Target, a DUF2935 domain-containing protein from Bacillales: MPDAIIDENVFFLKIMADHAKFIGHLLDPSERKLVEQAREFSQEFDTLMFQAIDLSSMRPQSQTHPLLSQFVDENRVSVKSLRDFKKTARDLIEQCRIKSIIHPLLADHVFREAERFLFILDMFDRSLSGMKVNKKEILF

Starting binder, a 65-residue minibinder: MSEEYKKRFKANPGNAKKVFKLLEEHIEFLEEHYGKDPPSNEFLKEMTKALIKVIEILKKMLKKQ

The two are predicted to dock like this:
Amino acid sequence: MPDAIIDENVFFLKIMADHAKFIGHLLDPSERKLVEQAREFSQEFDTLMFQAIDLSSMRPQSQTHPLLSQFVDENRVSVKSLRDFKKTARDLIEQCRIKSIIHPLLADHVFREAERFLFILDMFDRSLSGMKVNKKEILF
Amino acid sequence: MSEEYKKRFKANPGNAKKVFKLLEEHIEFLEEHYGKDPPSNEFLKEMTKALIKVIEILKKMLKKQ
């Protein structure tokens, strides 16, 4: 269902943007590269979230299917990059090689949530390609 | 925990307040979504617990000594 796909993308894109903001604020400013990356991710996901909201405003017409498929592909690329960044941050925290007050539980949480979003995007991709995916099978 | 990071929060009380607001709003956002149709109560509890622990750590770090 295109409407459900758009709504879930708005939700998870907001989560991804918030996670990037948390990471950026909880890093020591001396971690300049990681802070810059976190800021860039926050801006990227804010932009994706607004694009999803724009698509949501078109959903009553159900004529957004080709745009939605392309958008899901764009989200997948961006979320993979953010997931990898989150894994790097988690690993650095575990190794005590990063200056931050990011709690290990938070680092694990934001990484696992990005992986969850990738799983959901895969299910959306299958639904848009004509595979039958029950909306209720998309777990949260 | 970095002493430079602690100095950043002390030098800019508005930044600390902003971080607290962001974390608390995120918890409310998650509870609103997952509370309607949660995939797992245990998963929601663990995520909320992690965020609350971070808030507690920030509050302790900013307390007067």

The site is largely helical. The binder's second helix lies along target Phe11, Lys14, Ile15, Asp18, Phe22 and His25, its third runs from target Arg116 past His109, Leu106 and Leu105, and its first meets the loops bearing target Asp28 and Ile101. All structures and binding outcomes here come from computation, not measurement. Each step mutates the parent sequence, the best design up to that point.

The first step is S40H, at a third-helix serine with no steady target contact. The S40H form is predicted to grip the target more tightly and becomes the parent sequence. His40 hydrogen-bonds to target Glu8 and packs against target Phe12, so its ring probably reaches a surface that serine is too short to use.

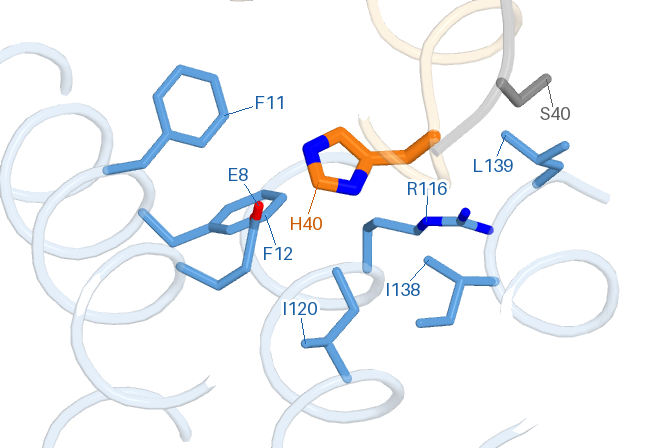
S40H near target Glu8, Phe11, Phe12 and Arg116, with the old side chain gray, the new one orange and target residues blue. The close-ups each come from a single predicted structure, whose polar contacts are dashed; some don't hold up in repeat predictions, and the text doesn't count them.

In S2L+F9Q+H33M, binder Ser2 starts without a steady partner, Phe9 against target Ile101 and His33 against target Phe11. Carrying these mutations, the binder is probably weaker in the model, and they are dropped. Met33 keeps the Phe11 contact, while Leu2 and Gln9 make none that persists. Losing the nonpolar contact with Ile101 may contribute, but it is not tested alone.

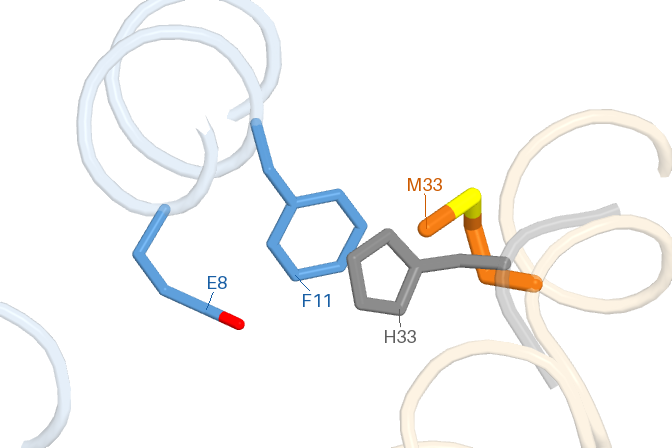
H33M beside target Glu8 and Phe11.

F9P+F43L+A50S changes binder Phe9 again, with Phe43, which lies on target Glu113 and Arg116, and Ala50, which grazes target His109. Where these mutations are made, predicted affinity is roughly preserved, and the parent sequence stays. Pro9 only brushes target Lys99, Leu43 keeps Arg116, and Ser50 still grazes His109. The Ile101 contact is evidently dispensable here, perhaps offset by binder Tyr5 meeting target Pro104.

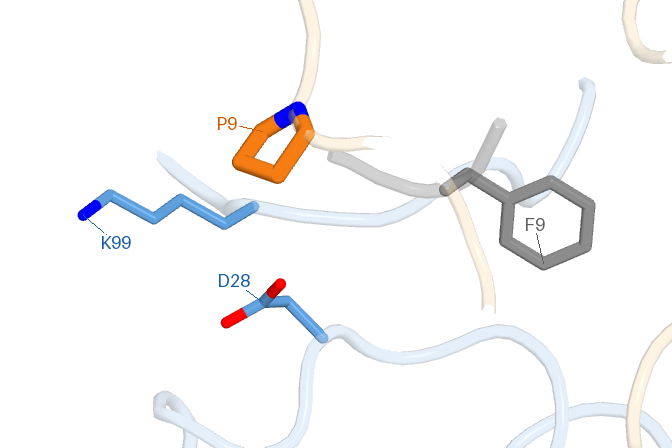
F9P near target Asp28 and Lys99.

K6R+L23D alters binder Lys6, which has no steady contact, and Leu23, which rests on target Phe22. With this pair, the model suggests, the binder may well bind far less avidly, and it is discarded. The variant cannot be placed reliably on the target. The likely cause is a carboxylate forced against an aromatic ring, where it would shed water without gaining a partner.

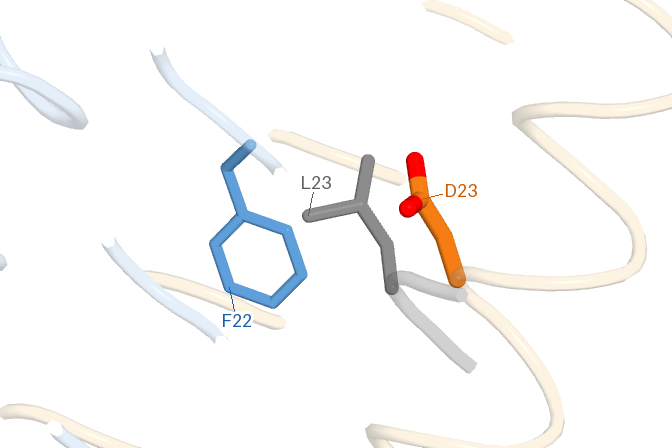
L23D and target Phe22, with the variant laid onto the earlier design's pose.

L30M replaces a second-helix leucine packed against target Phe11 and Ile15. The mutation is expected to leave binding about as is and is not kept. Met30 only skims target Phe11 and Glu113, while binder His33 gains a hydrogen bond to target Glu8. The looser packing and the new bond may cancel.

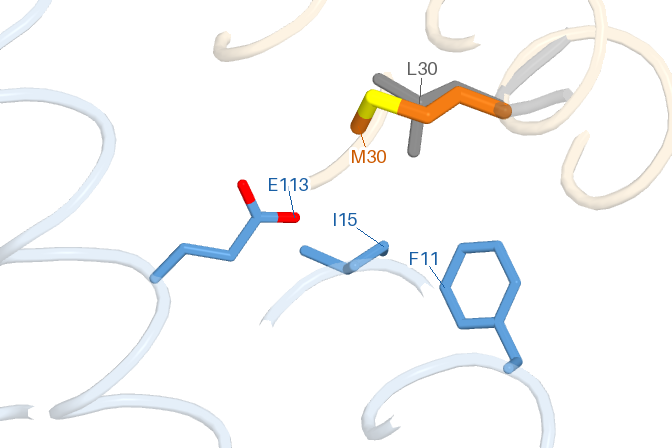
L30M among target Phe11, Ile15 and Glu113.

L23F+M47E+A50L acts on binder Leu23 at target Phe22, Met47 at target His109 and Glu113, and Ala50 at the edge of His109. This form is predicted to grip more tightly and becomes the parent sequence. Phe23 reaches target Leu26 as well as Phe22, and Leu50 covers target Leu105, Leu106 and His109. Glu47 hydrogen-bonds to target His19 and His109, although it sits near the like charge of Glu113. Fuller nonpolar packing and the new bonds could both help, and their shares cannot be separated.

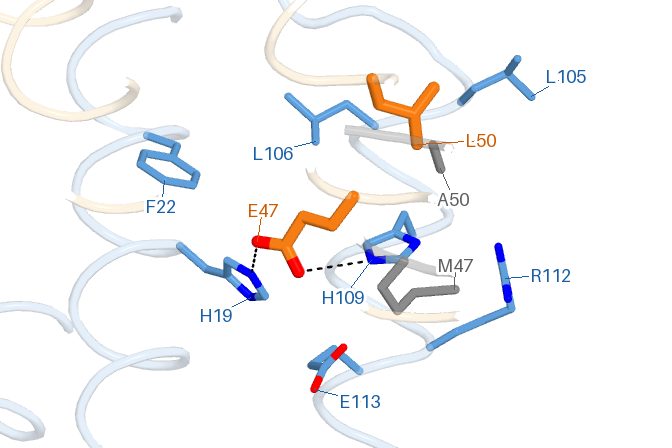
M47E and A50L near target His19, Leu105, Leu106, His109 and Glu113.

In V19T+F29R+L44V, the outgoing binder residues are Val19 on target Leu26, Phe29 on target Phe11 and Lys14, and Leu44 on Phe11. Carrying these, the binder is predicted to be weaker than the parent sequence, which is retained. The pose shifts. Thr19 hydrogen-bonds to target His25, and Arg29 forms a salt bridge with target Asp18 but lies near the positive Lys14. Neither Arg29 nor Val44 packs on Phe11, so the polar gains apparently fail to repay the lost nonpolar contact.

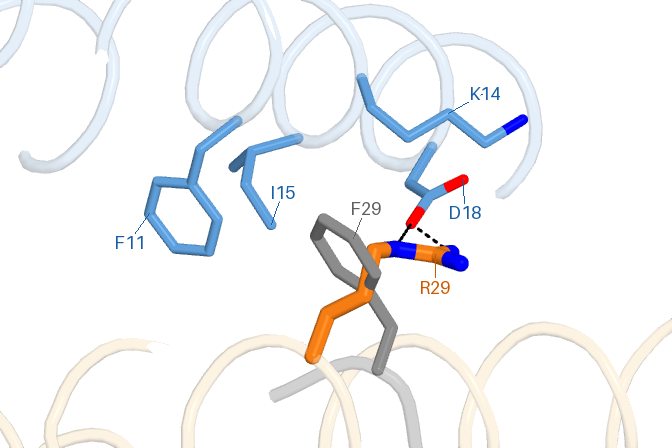
F29R beside target Phe11, Lys14, Ile15 and Asp18.

R8I+N15D+L22W replaces binder Arg8, which meets target Lys99 and forms a salt bridge with Asp28; Asn15, hydrogen-bonded to the backbone of target His25; and Leu22, on target Lys21, Phe22 and His25. With these mutations, modelled affinity slips, and none is kept. Ile8 touches target Asp28 and Pro29 but cannot pair charges, Asp15 has no steady contact, and Trp22 loses Phe22. Each gives up an interaction, and any could explain the decline.

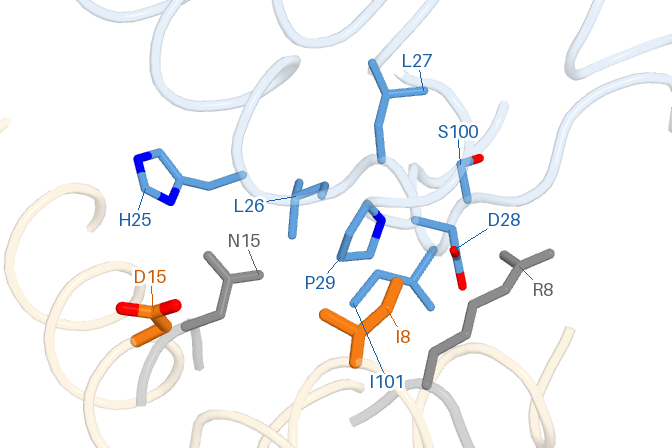
R8I and N15D near target His25, Asp28 and Pro29.

M1L+F9I+V54L involves binder Met1, which has no steady contact, Phe9 on target Ile101 and Val54 on target His103. With this set, the binder is predicted to bind more avidly, and it becomes the parent sequence. Leu1 grazes His103, Ile9 keeps Ile101, and Leu54 spans His103 and target Leu106. Binder Asn15 gains a backbone hydrogen bond to target Leu27, though Arg8 loses its salt bridge. The longer reach of Leu54 is one plausible source of the gain.

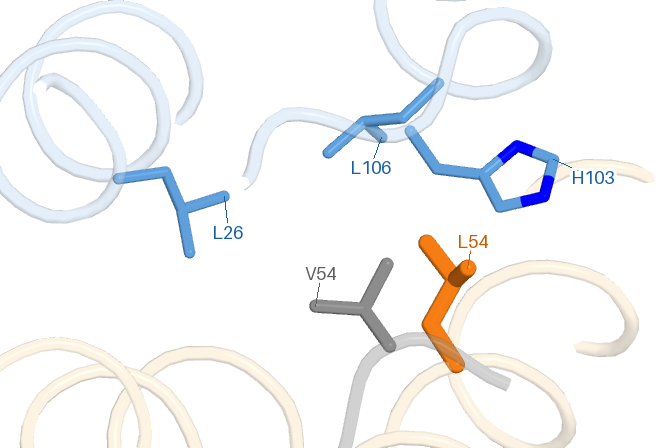
V54L beside target Leu26, His103 and Leu106.

I9L+A16T+L50M changes binder Ile9 and Ala16, which touch target Ile101 firmly and lightly, respectively, and Leu50, on target Leu105, Leu106 and His109. The combination is expected to weaken binding and is set aside. Met50 keeps the same partners, but Leu9 and Thr16 lose Ile101, and binder Asn15, Lys18 and Val19 lose contacts along target His25 to Leu27. This suggests a general loosening at that end of the site.

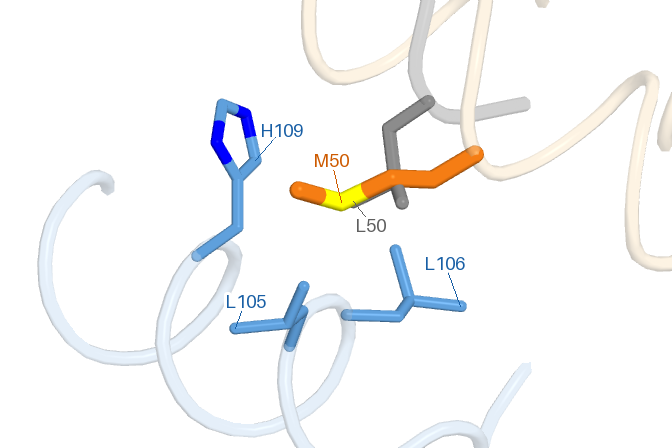
L50M against target Leu105, Leu106 and His109.

V19L+P39L+E47T alters binder Val19 on target Leu26, Pro39, whose backbone hydrogen-bonds to target Arg116, and Glu47, bonded to target His19 and His109. This form is predicted to grip far less tightly and is dropped. Leu19 keeps its contact, but Leu39 only brushes Arg116. Thr47 bonds to His109 and target Glu113 but not His19, and binder Leu51 leaves target Phe22. The lost bonds to His19 and Arg116 may both matter.

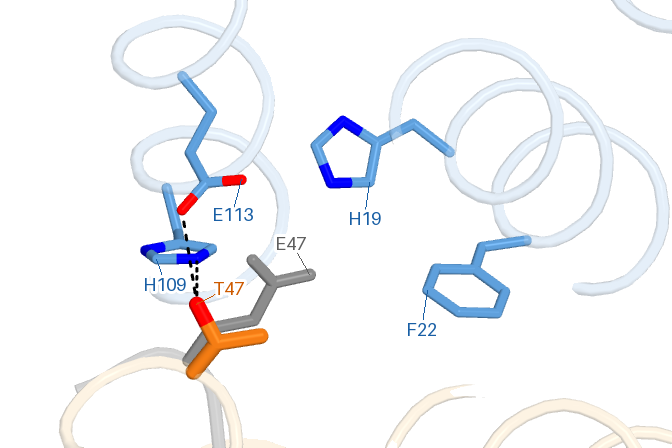
E47T among target His19, Phe22, His109 and Glu113.

H26Y+E47Q pairs another mutation of binder Glu47 with one at binder His26, which packs on target Ile15, Asp18 and Phe22 and hydrogen-bonds to Asp18. Carrying both, the binder is probably far weaker in the model, so the parent sequence stands. Tyr26 keeps the packing but bonds to target His19 instead, and Gln47 touches target His109 and Glu113 without bonding to either histidine. The larger ring and the amide seem to disrupt the central hydrogen bonds.

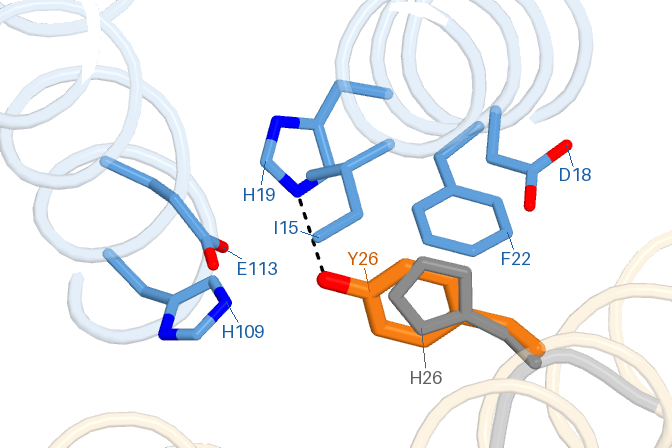
H26Y near target Ile15, Asp18, His19 and Phe22.

K18V+H33D+E47M changes binder Lys18 on target His25, His33 on target Phe11, and Glu47 between the target histidines. Where these mutations are made, computed affinity is about preserved, and the parent sequence is unchanged. Val18 and Asp33 keep their partners. Met47 packs on target Phe22, Leu106 and His109, so nonpolar contact may substitute for the glutamate's hydrogen bonds, while also removing its repulsion from target Glu113.

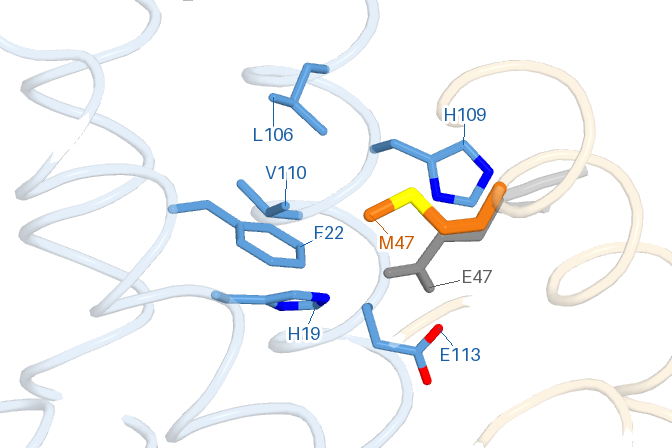
E47M among target His19, Phe22, Leu106 and His109.

In D37R+L58F, binder Asp37 starts in a loop near the like charge of target Glu8, and Leu58 currently has no steady contact. With this pair, the binder is predicted to bind more avidly, and it becomes the parent sequence. Arg37 forms salt bridges with target Asp7 and Glu8 and packs on Phe11, while Phe58 reaches target Leu26 and Ile101. Turning repulsion into attraction and filling a nonpolar gap are both likely contributors.

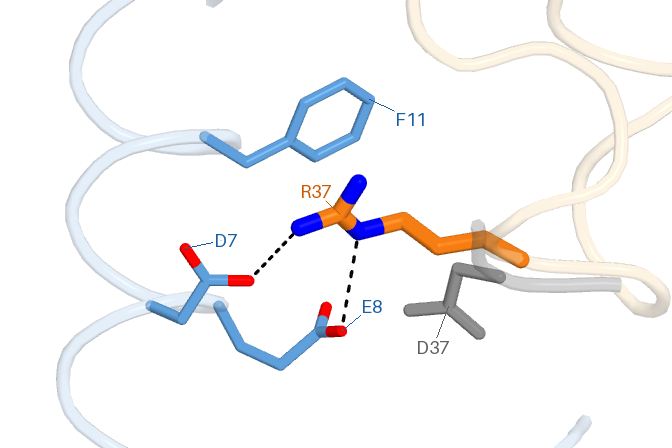
D37R facing target Asp7, Glu8 and Phe11.

I9D+E47Q replaces binder Ile9, on target Ile101, and Glu47, bonded to target His19 and His109. The pair is expected to weaken binding greatly and is not kept. Asp9 has no steady contact, and binder Tyr5 and Arg8 lose backbone hydrogen bonds to target Ile101 and Ile98. Gln47 bonds to His109 and target Glu113 but misses His19. That omission recurs in every threonine or glutamine variant at 47, although a charge near Ile101 may also be costly.

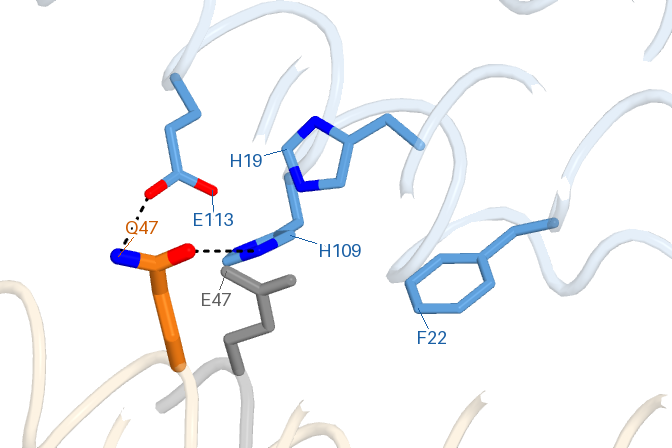
E47Q among target His19, Phe22, His109 and Glu113.

F29H+R37Y+F43Y alters binder Phe29 on target Phe11, Lys14 and Ile15; Arg37 at target Asp7 and Glu8; and Phe43 on target His109, Arg112, Glu113 and Arg116. This form is predicted to grip far less tightly and is discarded. His29 keeps only Lys14, Tyr37 merely grazes Asp7, and Tyr43 keeps Glu113 and Arg116. Binder Glu46 also loses its salt bridge to Arg112. The combined loss of charge pairs and nonpolar packing probably explains the size of the drop.

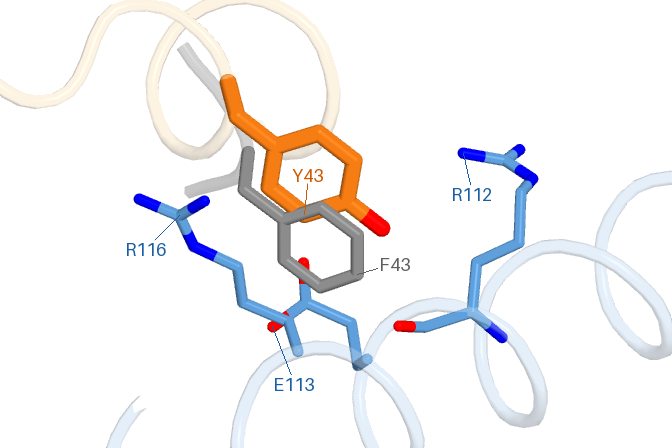
F43Y near target Arg112, Glu113 and Arg116.

P13G+F43M changes binder Pro13, which has no steady contact, and Phe43, on the target surface from His109 to Arg116. Carrying these, the binder is predicted to be little different from the parent sequence, which is retained. Gly13 stays out of contact, and Met43 packs on target Phe12, Glu113 and Arg116. As with the earlier leucine, this position appears to accept a nonpolar side chain without a ring.

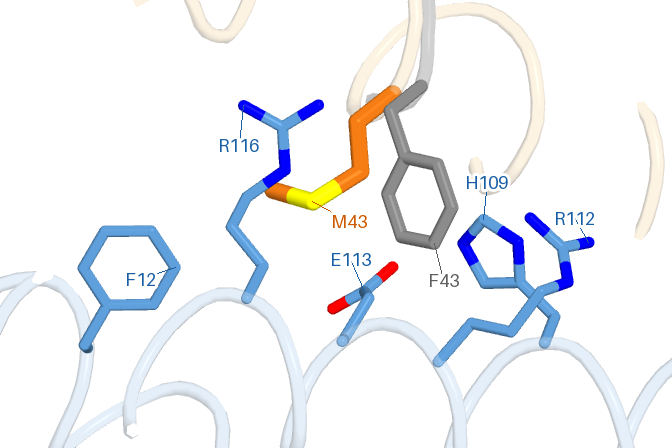
F43M among target Phe12, His109, Arg112, Glu113 and Arg116.

The best design is M1L+F9I+L23F+D37R+S40H+M47E+A50L+V54L+L58F. It is predicted to bind far better than the starting binder, with a confidently modelled interface.

Final sequence: LSEEYKKRIKANPGNAKKVFKLFEEHIEFLEEHYGKRPPHNEFLKEETKLLIKLIEIFKKMLKKQ

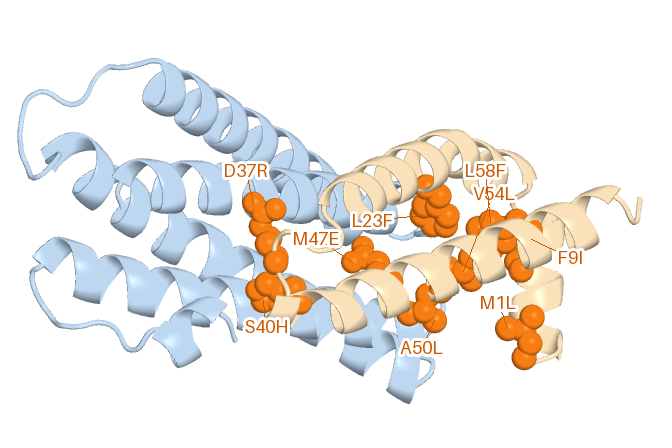
The final complex, with the target pale blue, the binder pale orange and side chains that differ from the start as orange spheres.

Against this target, the predictions favor a broad nonpolar core: binder Phe23 on target Phe22, Phe29 and Leu44 on target Phe11, Leu50 and Leu54 along target His103, Leu105, Leu106 and His109, and Ile9 and Phe58 on target Ile101. They also favor well-matched polar groups, with binder His26 bonded to target Asp18, Arg37 at target Asp7 and Glu8, and Asn15 at the target backbone near His25. Histidine at binder position 40, beside target Phe12, is the only gain shown by a mutation made alone. Position 47 appears to need either glutamate bridging target His19 and His109 or methionine packing nearby, while position 30 tolerates methionine and position 43 tolerates leucine or methionine.

The predictions disfavor aspartate at binder positions 9 and 23, arginine or histidine at 29, threonine or glutamine at 47, tyrosine at 26, and loss of the positive charge at 37. Each of these appears only alongside other mutations, so its individual cost remains an inference.